# A nanobody against an ArsR-type helix-turn-helix protein

The surface covered by this nanobody consisted of a helix, the loop following it, and a second helical patch later in the chain. It belonged to an HTH ArsR-type domain-containing protein from Micromonosporaceae. Structures and outcomes alike were computed rather than measured, with each binding change reflecting how a structure prediction model rated that variant's interface.

Target sequence: MHERPSGTPPAAETTFALAGAFRALGDPVRLRLLSMIAGAPGGEICVCDLTPAFDLSGPTISHHLRTLREAGLVEAERRASWVYYRPRPEALHRLAEFLQAAEDATSATVH

Starting nanobody: QVQLQESGGGLVQAGGSLRLSCAAAGRSISGYSVGWFRQAPGKEREFVGTMIVLFGIKYYADSVKGRFIISRDNAKNTVYLQMNSLKPEDTAVYYCAARRFLGVPRGAYDYWGQGTQVTVSS

In silico complex, binder last:
């Protein structure tokens, strides 16, 4: 958890978290991984189904998944010998809100 | 925002093929996941498949895997459903639907087409 214990995040902490999330997505493999995880019809997807979609080693995929998880964009759950990933909807919503605000500001300047 | 319209439905014999189109207007389809759904008389609407358009990532219901193929033509702002090896149980009204990939909470598709009838005769 990156968040401070204070309960009321300062503006600098919000900027830090957003920048961390965008840094994690600044990679073609991680963009595709997030897309697969967020788009999975059942709301989750097994690492066993993620790995074959890439021409990369298992450890390389695991490193990318860890980067996404540490950035707070996805979460993992181990079920016996299988690991499942799901998106963190609140984190994705925060990114979407930031981008939407920028888009809205561009539209408002026309008026 | 985005408006969707299906076309390409019709009557076909078992074993035949049809291609459905989902044409979008108002917004580029690239920002959306586009799904295909179907509803037979007296049954609940069922998921057929979806595409995350920007990345071309596809998911299919087990009942259609290997027979149906989702594709896109970004220049025409259109997603297709190629239906092969059709069976009488594929008879239904087919709908395309869209949701923003990252712009809204996960869940329901917010934008729906009017539907197109597919009838597969034995």

Numbering ran sequentially along each chain, without an antibody scheme. On the target, the first helix included Leu31 to Gly39, the loop Ala40 to Ile45, and the second patch Pro89 to Glu103. All replacements were made in the nanobody's binding loops, CDR1 to CDR3.

## The first helix and its end

The candidate I52V+G107D improved predicted binding over the starting design, which the model could not place with confidence. The nanobody now had a defined position, with Val52 in CDR2 lightly touching target Ser35 and Gly39, while Asp107 in CDR3 made no lasting contact. The smaller valine may have let CDR2 settle against the helix, but the two effects could not be separated. Both replacements were carried forward.

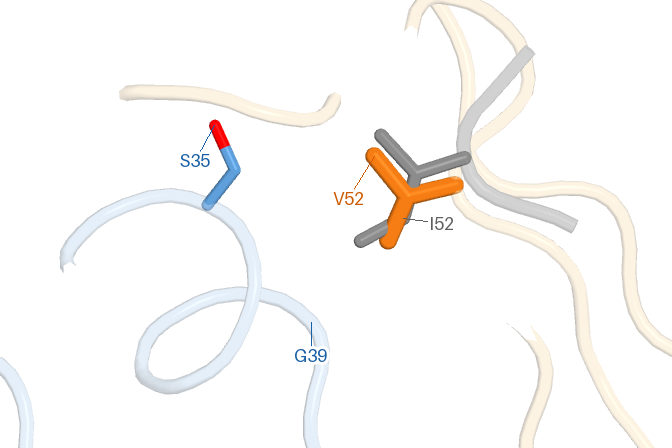
I52V is shown near target Ser35 and Gly39, with the old side chain gray, the new one orange and target residues blue. Only one of the repeated predictions is pictured each time, with dashes for its possible hydrogen bonds; some don't hold up in repeat predictions, and the text doesn't count them.

V52P+I57L+F101M+G103S scored far below the best design so far. Beforehand, binder Ile57 had rested on target Arg32, Ser35 and Met36, and Phe101 on Ser35 and Ala38, while Gly103 skimmed the second patch. Afterward there was no reliable placement. Proline may have distorted CDR2, although any of the replacements could have contributed.

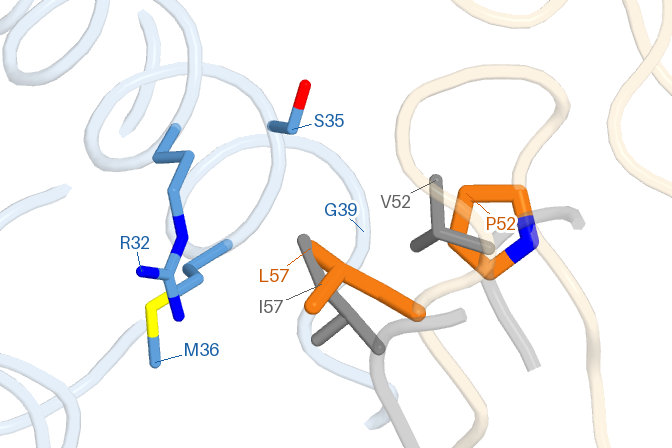
I57L and V52P are shown with target Arg32, Ser35, Met36 and Gly39.

With S33I alone, predicted binding was improved. Ser33 in CDR1 had made no consistent contact, whereas isoleucine just reached target Ala38 and Gly39. These small residues leave the end of the helix exposed, and a nonpolar side chain plausibly helped cover it. Ile33 joined the best design so far.

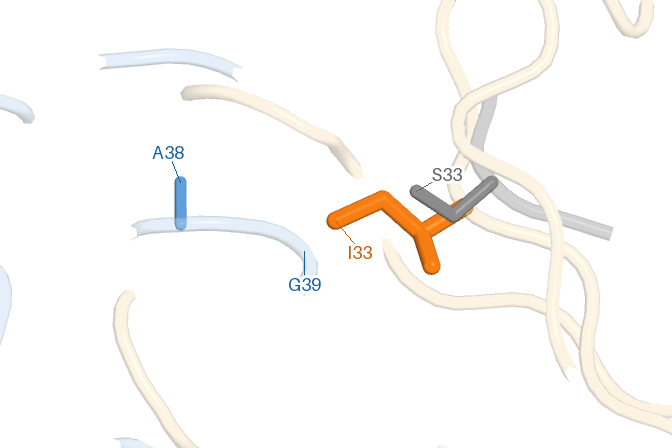
S33I is shown beside target Ala38 and Gly39.

V52Q+I57E came out far behind in the prediction. Binder Val52 had brushed target Ser35 and Gly39, and Ile57 had lain across Arg32, Ser35 and Met36, but the candidate could not be positioned confidently. Glutamate might seem a natural partner for arginine, yet burying polar groups costs them their contact with water, which may have mattered more.

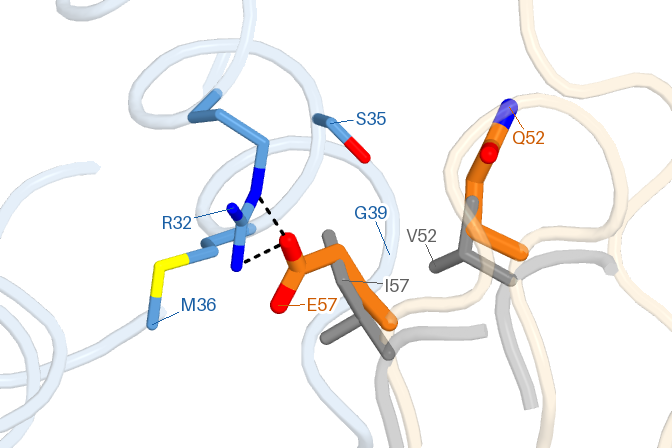
I57E and V52Q are shown with target Arg32, Ser35, Met36 and Gly39.

G56E+K58T+F101L+A108G was computed to be favorable. Leu101 in CDR3 sat against target Ser35, as phenylalanine had, and binder positions 56, 58 and 108 had no stable contact before or after. The backbone of binder Phe55, however, gained a hydrogen bond to target Arg32. The replacements at nearby 56 and 58 may have adjusted CDR2, but none could be credited individually. All four were kept.

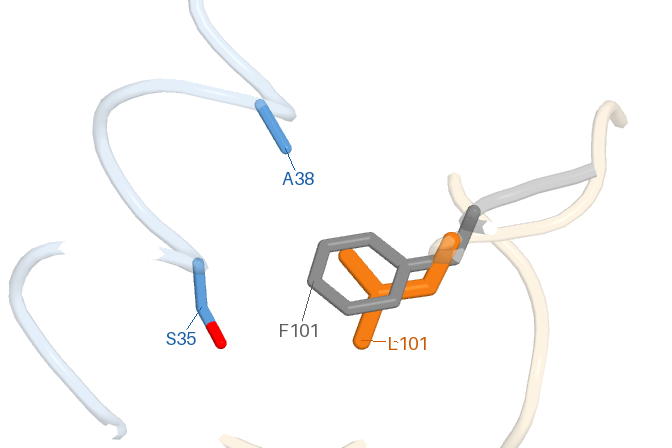
F101L is shown near target Ser35 and Ala38.

## The loop after the helix

Predicted binding was greatly reduced by R27D+F55L+Y59Q+P105V. Binder Tyr59 had hydrogen-bonded to the backbone of target Met36 and nestled against Met36, Gly39, Ala40, Pro41 and Ile45. Binder Phe55 had met Arg32 and Ser35, Pro105 had rested on Pro89, and Arg27 had grazed Glu103. No dependable arrangement remained. Losing tyrosine's broad ring was a likely cause, though it was not tested alone.

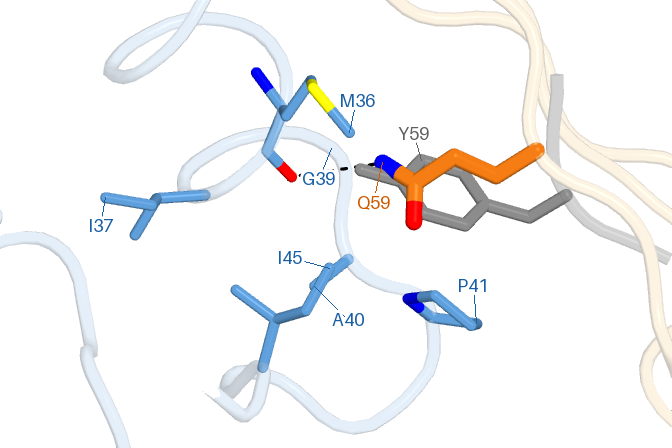
Y59Q is shown with target Met36, Gly39, Ala40, Pro41 and Ile45.

T50H+D107Y left predicted binding essentially unchanged. Where binder Thr50 had only skirted target Gly39, histidine formed a hydrogen bond to its backbone and leaned on Pro41. Position 107 still had no regular partner. Meanwhile, the binder lost the Phe55 bond to Arg32 and the Tyr59 contact with Ile45. Gains and losses apparently canceled, and the pair was not retained.

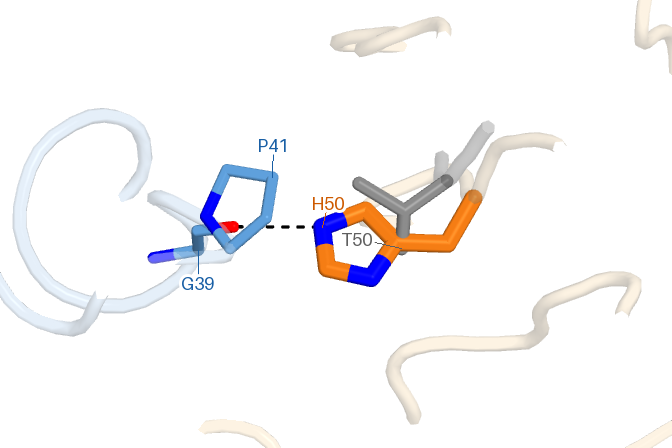
T50H is shown next to target Gly39 and Pro41.

## The second helical patch

L101S+L102W+G103F+P105F scored below the best design so far. In CDR3, Trp102 settled on target Ala96, which leucine had only grazed, and Val104 gained contact with Pro87. However, Ser101 gave up leucine's packing on Ser35 and merely brushed Ala38, Phe103 hardly reached His93, and Phe105 lost proline's contact with Pro89. The added bulk seemed to shift the loop without improving its fit.

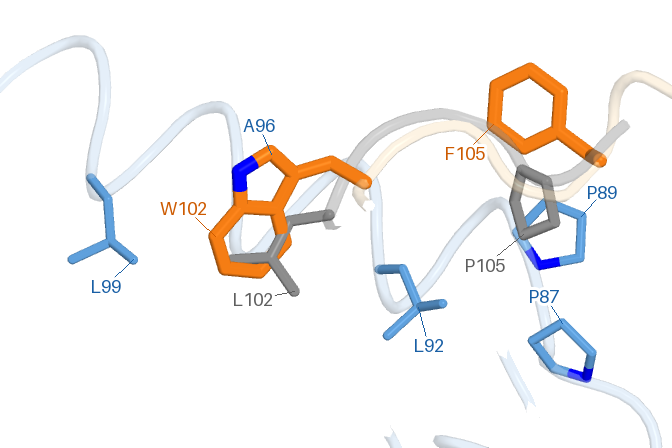
L102W and P105F are shown with target Pro87, Pro89, Leu92, Ala96 and Leu99.

For G103T, predicted binding stayed about level. Binder Gly103 had faintly touched target Leu92, and threonine had no persistent contact. Around it, binder Leu102 gained Ala96, and Val104 took over from Pro105 against Pro89. This part of CDR3 appeared able to trade contacts at little cost. Glycine stayed.

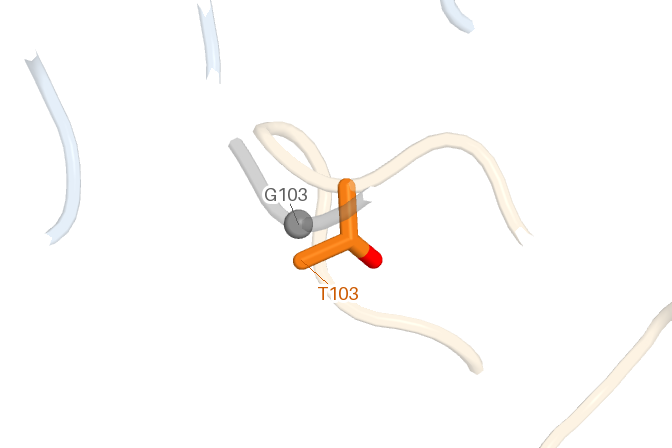
G103T is shown with no target residue close enough to be drawn.

## Arg32, Ser35, Met36 and the adjoining loop

I33N+I57W+R99W+G103L was computed to be strongly unfavorable. Binder Arg99 had donated a hydrogen bond to the backbone of target Ala38, Ile33 had lain close by, and Ile57 had covered Arg32, Ser35 and Met36. The model could no longer settle on a binding position. Tryptophan may have crowded position 57 or lacked arginine's reach at 99, but the cause remained unresolved.

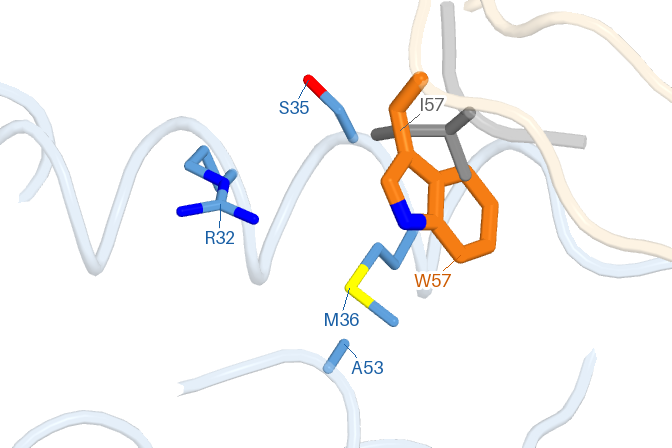
I57W is shown with target Arg32, Ser35, Met36 and Ala53.

The single replacement I57F reduced predicted binding. Phenylalanine lay on the same target residues as isoleucine, namely Arg32, Ser35 and Met36. Yet binder Phe55 lost its backbone bond to Arg32, and Tyr59 came away from Ile45. The larger ring probably displaced its CDR2 neighbors, suggesting that shape mattered here as well as hydrophobicity.

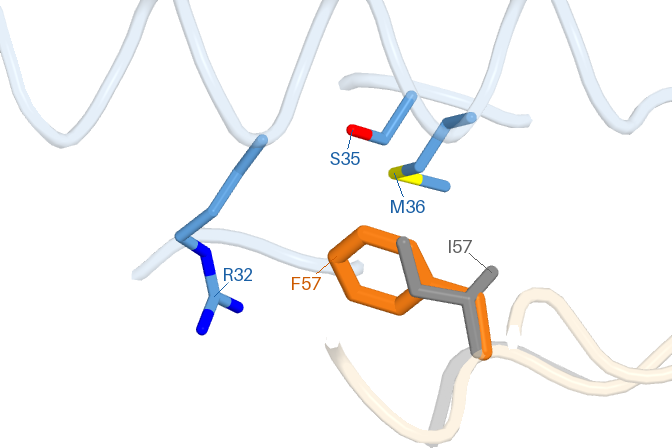
I57F is shown against target Arg32, Ser35 and Met36.

F55S+I57D fell far below the best design so far in the prediction. Binder Asp57 formed a salt bridge with target Arg32 and still lay against Met36, but no longer against Ser35. Ser55 kept only glancing contact with Arg32 and Ser35, without the backbone bond. Tyr59 also lost Ile45, although Leu102 gained Ala96. The salt bridge apparently could not compensate for the lost nonpolar coverage.

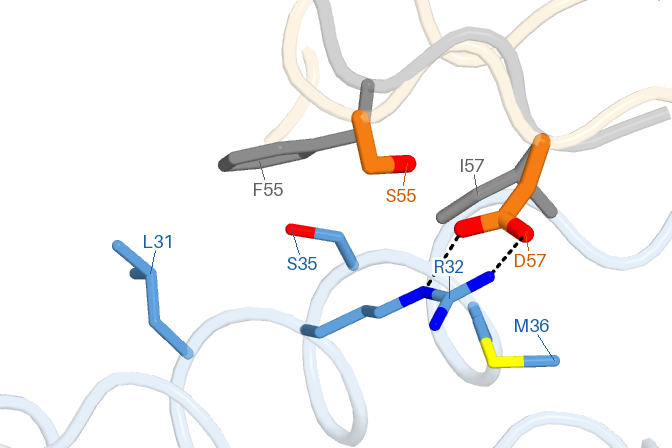
I57D and F55S are shown with target Leu31, Arg32, Ser35 and Met36.

With V52T+Y59S+L102F+D107V, predicted binding dropped sharply. In the best design so far, binder Val52 sat on target Ser35 and Tyr59 spanned the helix end and loop, while Leu102 had only light contacts and Asp107 no steady ones. The candidate's placement was uncertain. Serine is much too short to fill tyrosine's space, a plausible explanation that the accompanying replacements left unproven.

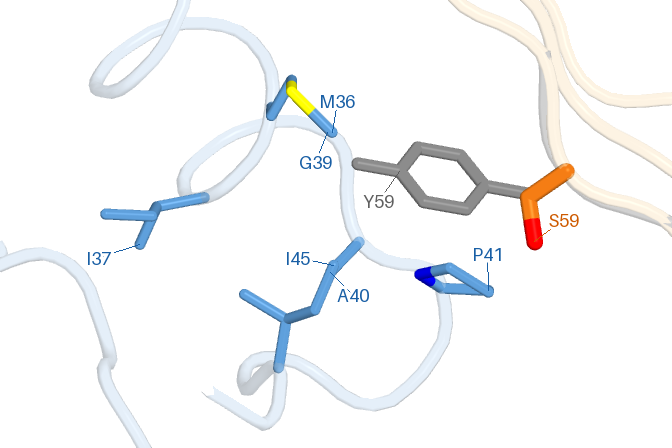
Y59S, laid onto the earlier design's pose, is shown with target Met36, Gly39, Ala40, Pro41 and Ile45.

Y59H+R99A also came out far behind in the prediction. It replaced two binder side chains that had hydrogen-bonded to the target backbone, Tyr59 at Met36 and Arg99 at Ala38, and no trustworthy complex emerged. Histidine is aromatic but shorter than tyrosine, and alanine has no side-chain donor, so either change could have loosened the modelled hold on the helix end.

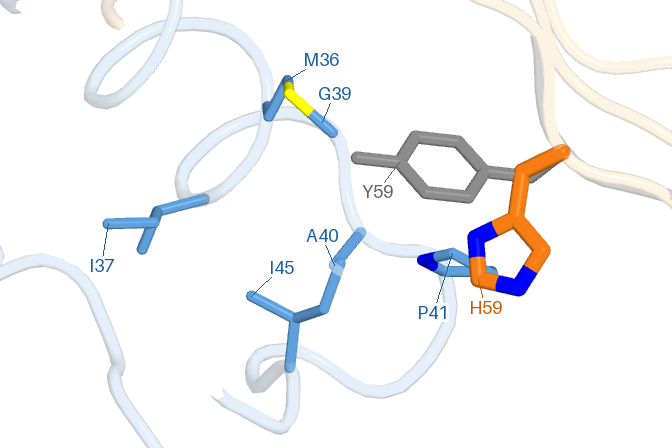
Y59H, laid onto the earlier design's pose, is shown with target Met36, Gly39, Ala40, Pro41 and Ile45.

I33S+F55L scored about the same as the best design so far. Binder Ser33 still grazed target Gly39 but not Ala38, which Leu101 now covered. Leu55 lightly touched Leu31, Arg32 and Ser35, without the backbone bond. The contacts did not fully explain this tolerance, but the earlier advantage of Ile33 seemed to depend on context. Neither replacement was adopted.

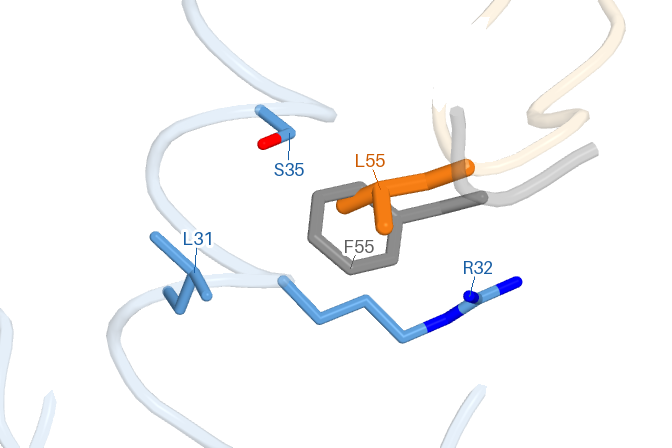
F55L is shown near target Leu31, Arg32 and Ser35.

I57N by itself greatly reduced predicted binding. Asparagine made a hydrogen bond to target Ser35 but gave up isoleucine's packing across Arg32, Ser35 and Met36. The binder's Phe55 bond to Arg32 and Tyr59 contact with Ile45 disappeared too. Since the two side chains are similar in size, this was the clearest indication that position 57 needed a nonpolar surface.

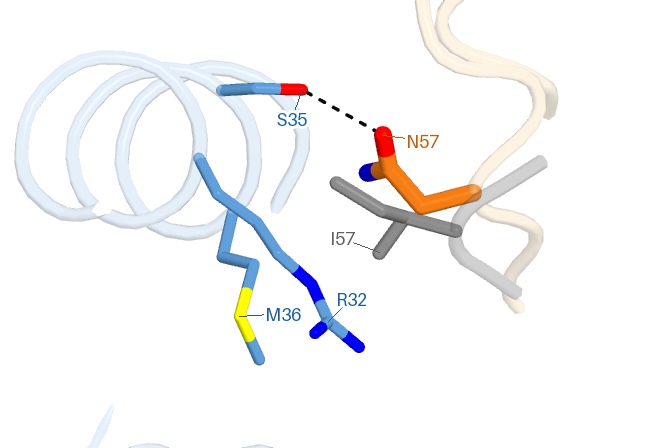
I57N is shown with target Arg32, Ser35 and Met36.

The prediction for Y59R+L101F was strongly unfavorable. Binder Tyr59 had fitted against the target loop and Leu101 against Ser35, but the candidate had no well-defined position. Phe101 had been compatible with earlier designs, so suspicion fell mainly on Arg59. A flexible, charged chain was probably a poor substitute for a flat ring on this largely nonpolar surface.

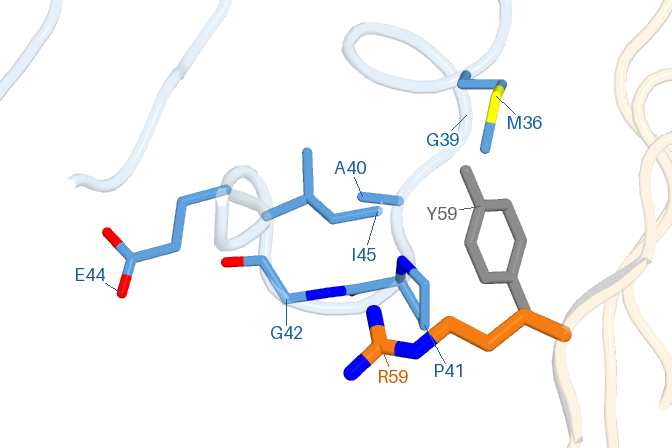
Y59R, laid onto the earlier design's pose, is shown with target Met36, Gly39, Pro41, Glu44 and Ile45.

## Ser35 and His93

V52A+G103R scored far below the best design so far. Binder Ala52 only skimmed target Ser35, where valine had sat firmly, while Arg103 reached His93. Binder Phe55, Leu102 and Val104 gained contacts with target Leu31, Ala96 and Pro87, respectively, and Pro105 left Pro89. These new contacts may have reflected a shifted, poorer fit, but neither replacement could be singled out.

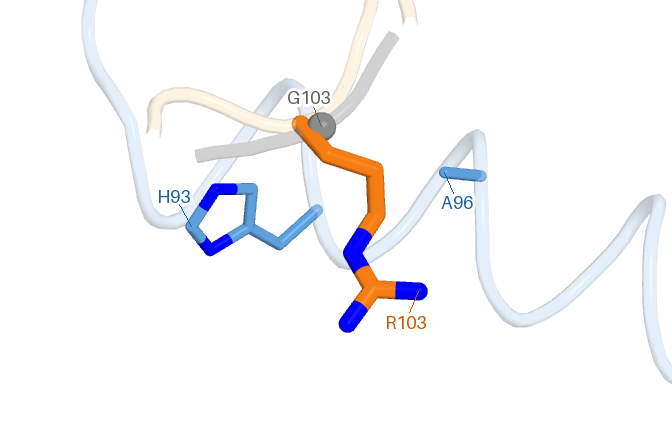
G103R is shown near target His93 and Ala96.

## What the target wanted from a binder

The best design overall carried S33I+I52V+G56E+K58T+F101L+G107D+A108G. It scored far above the starting nanobody, with a moderately confident predicted interface.

Final nanobody: QVQLQESGGGLVQAGGSLRLSCAAAGRSISGYIVGWFRQAPGKEREFVGTMVVLFEITYYADSVKGRFIISRDNAKNTVYLQMNSLKPEDTAVYYCAARRLLGVPRDGYDYWGQGTQVTVSS

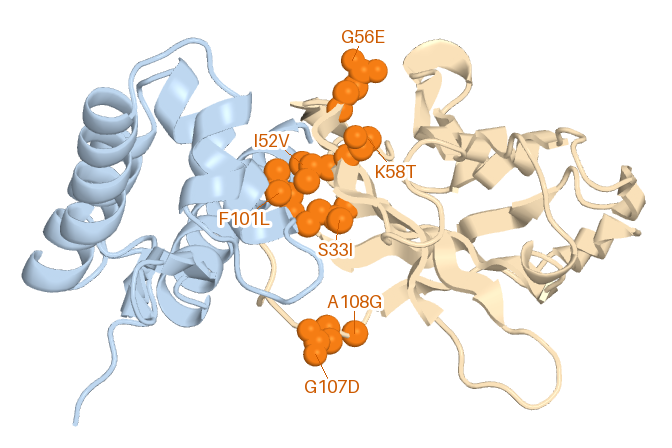
The whole final complex is shown with the target pale blue, the binder pale orange and the side chains that differ from the start as orange spheres.

The predictions favored nonpolar coverage of the first helix and its loop, supported by hydrogen bonds to the target backbone. The firmest preference was for a compact, branched isoleucine at binder position 57, over target Arg32, Ser35 and Met36. Tyr59 supplied a ring against the loop and a bond to Met36, while Arg99 supplied a long donor reaching Ala38. Every candidate that replaced either fared far worse, though always with other changes. The same held for Val52, which covered target Ser35 alongside binder Phe55 and Leu101.

At the edges, binder framework residue Phe47 rested on target Pro41, and Val104 and Pro105 on His93 and Pro89. Binder positions 33 and 55 were best served by nonpolar residues, with some latitude, and position 103 accepted glycine or threonine.

The predictions argued against polar, charged or bulky aromatic residues at position 57, against giving up Tyr59, and against loading CDR3 with large rings. Above all, they disfavored trading well-fitted nonpolar packing on the first helix for an isolated hydrogen bond or salt bridge.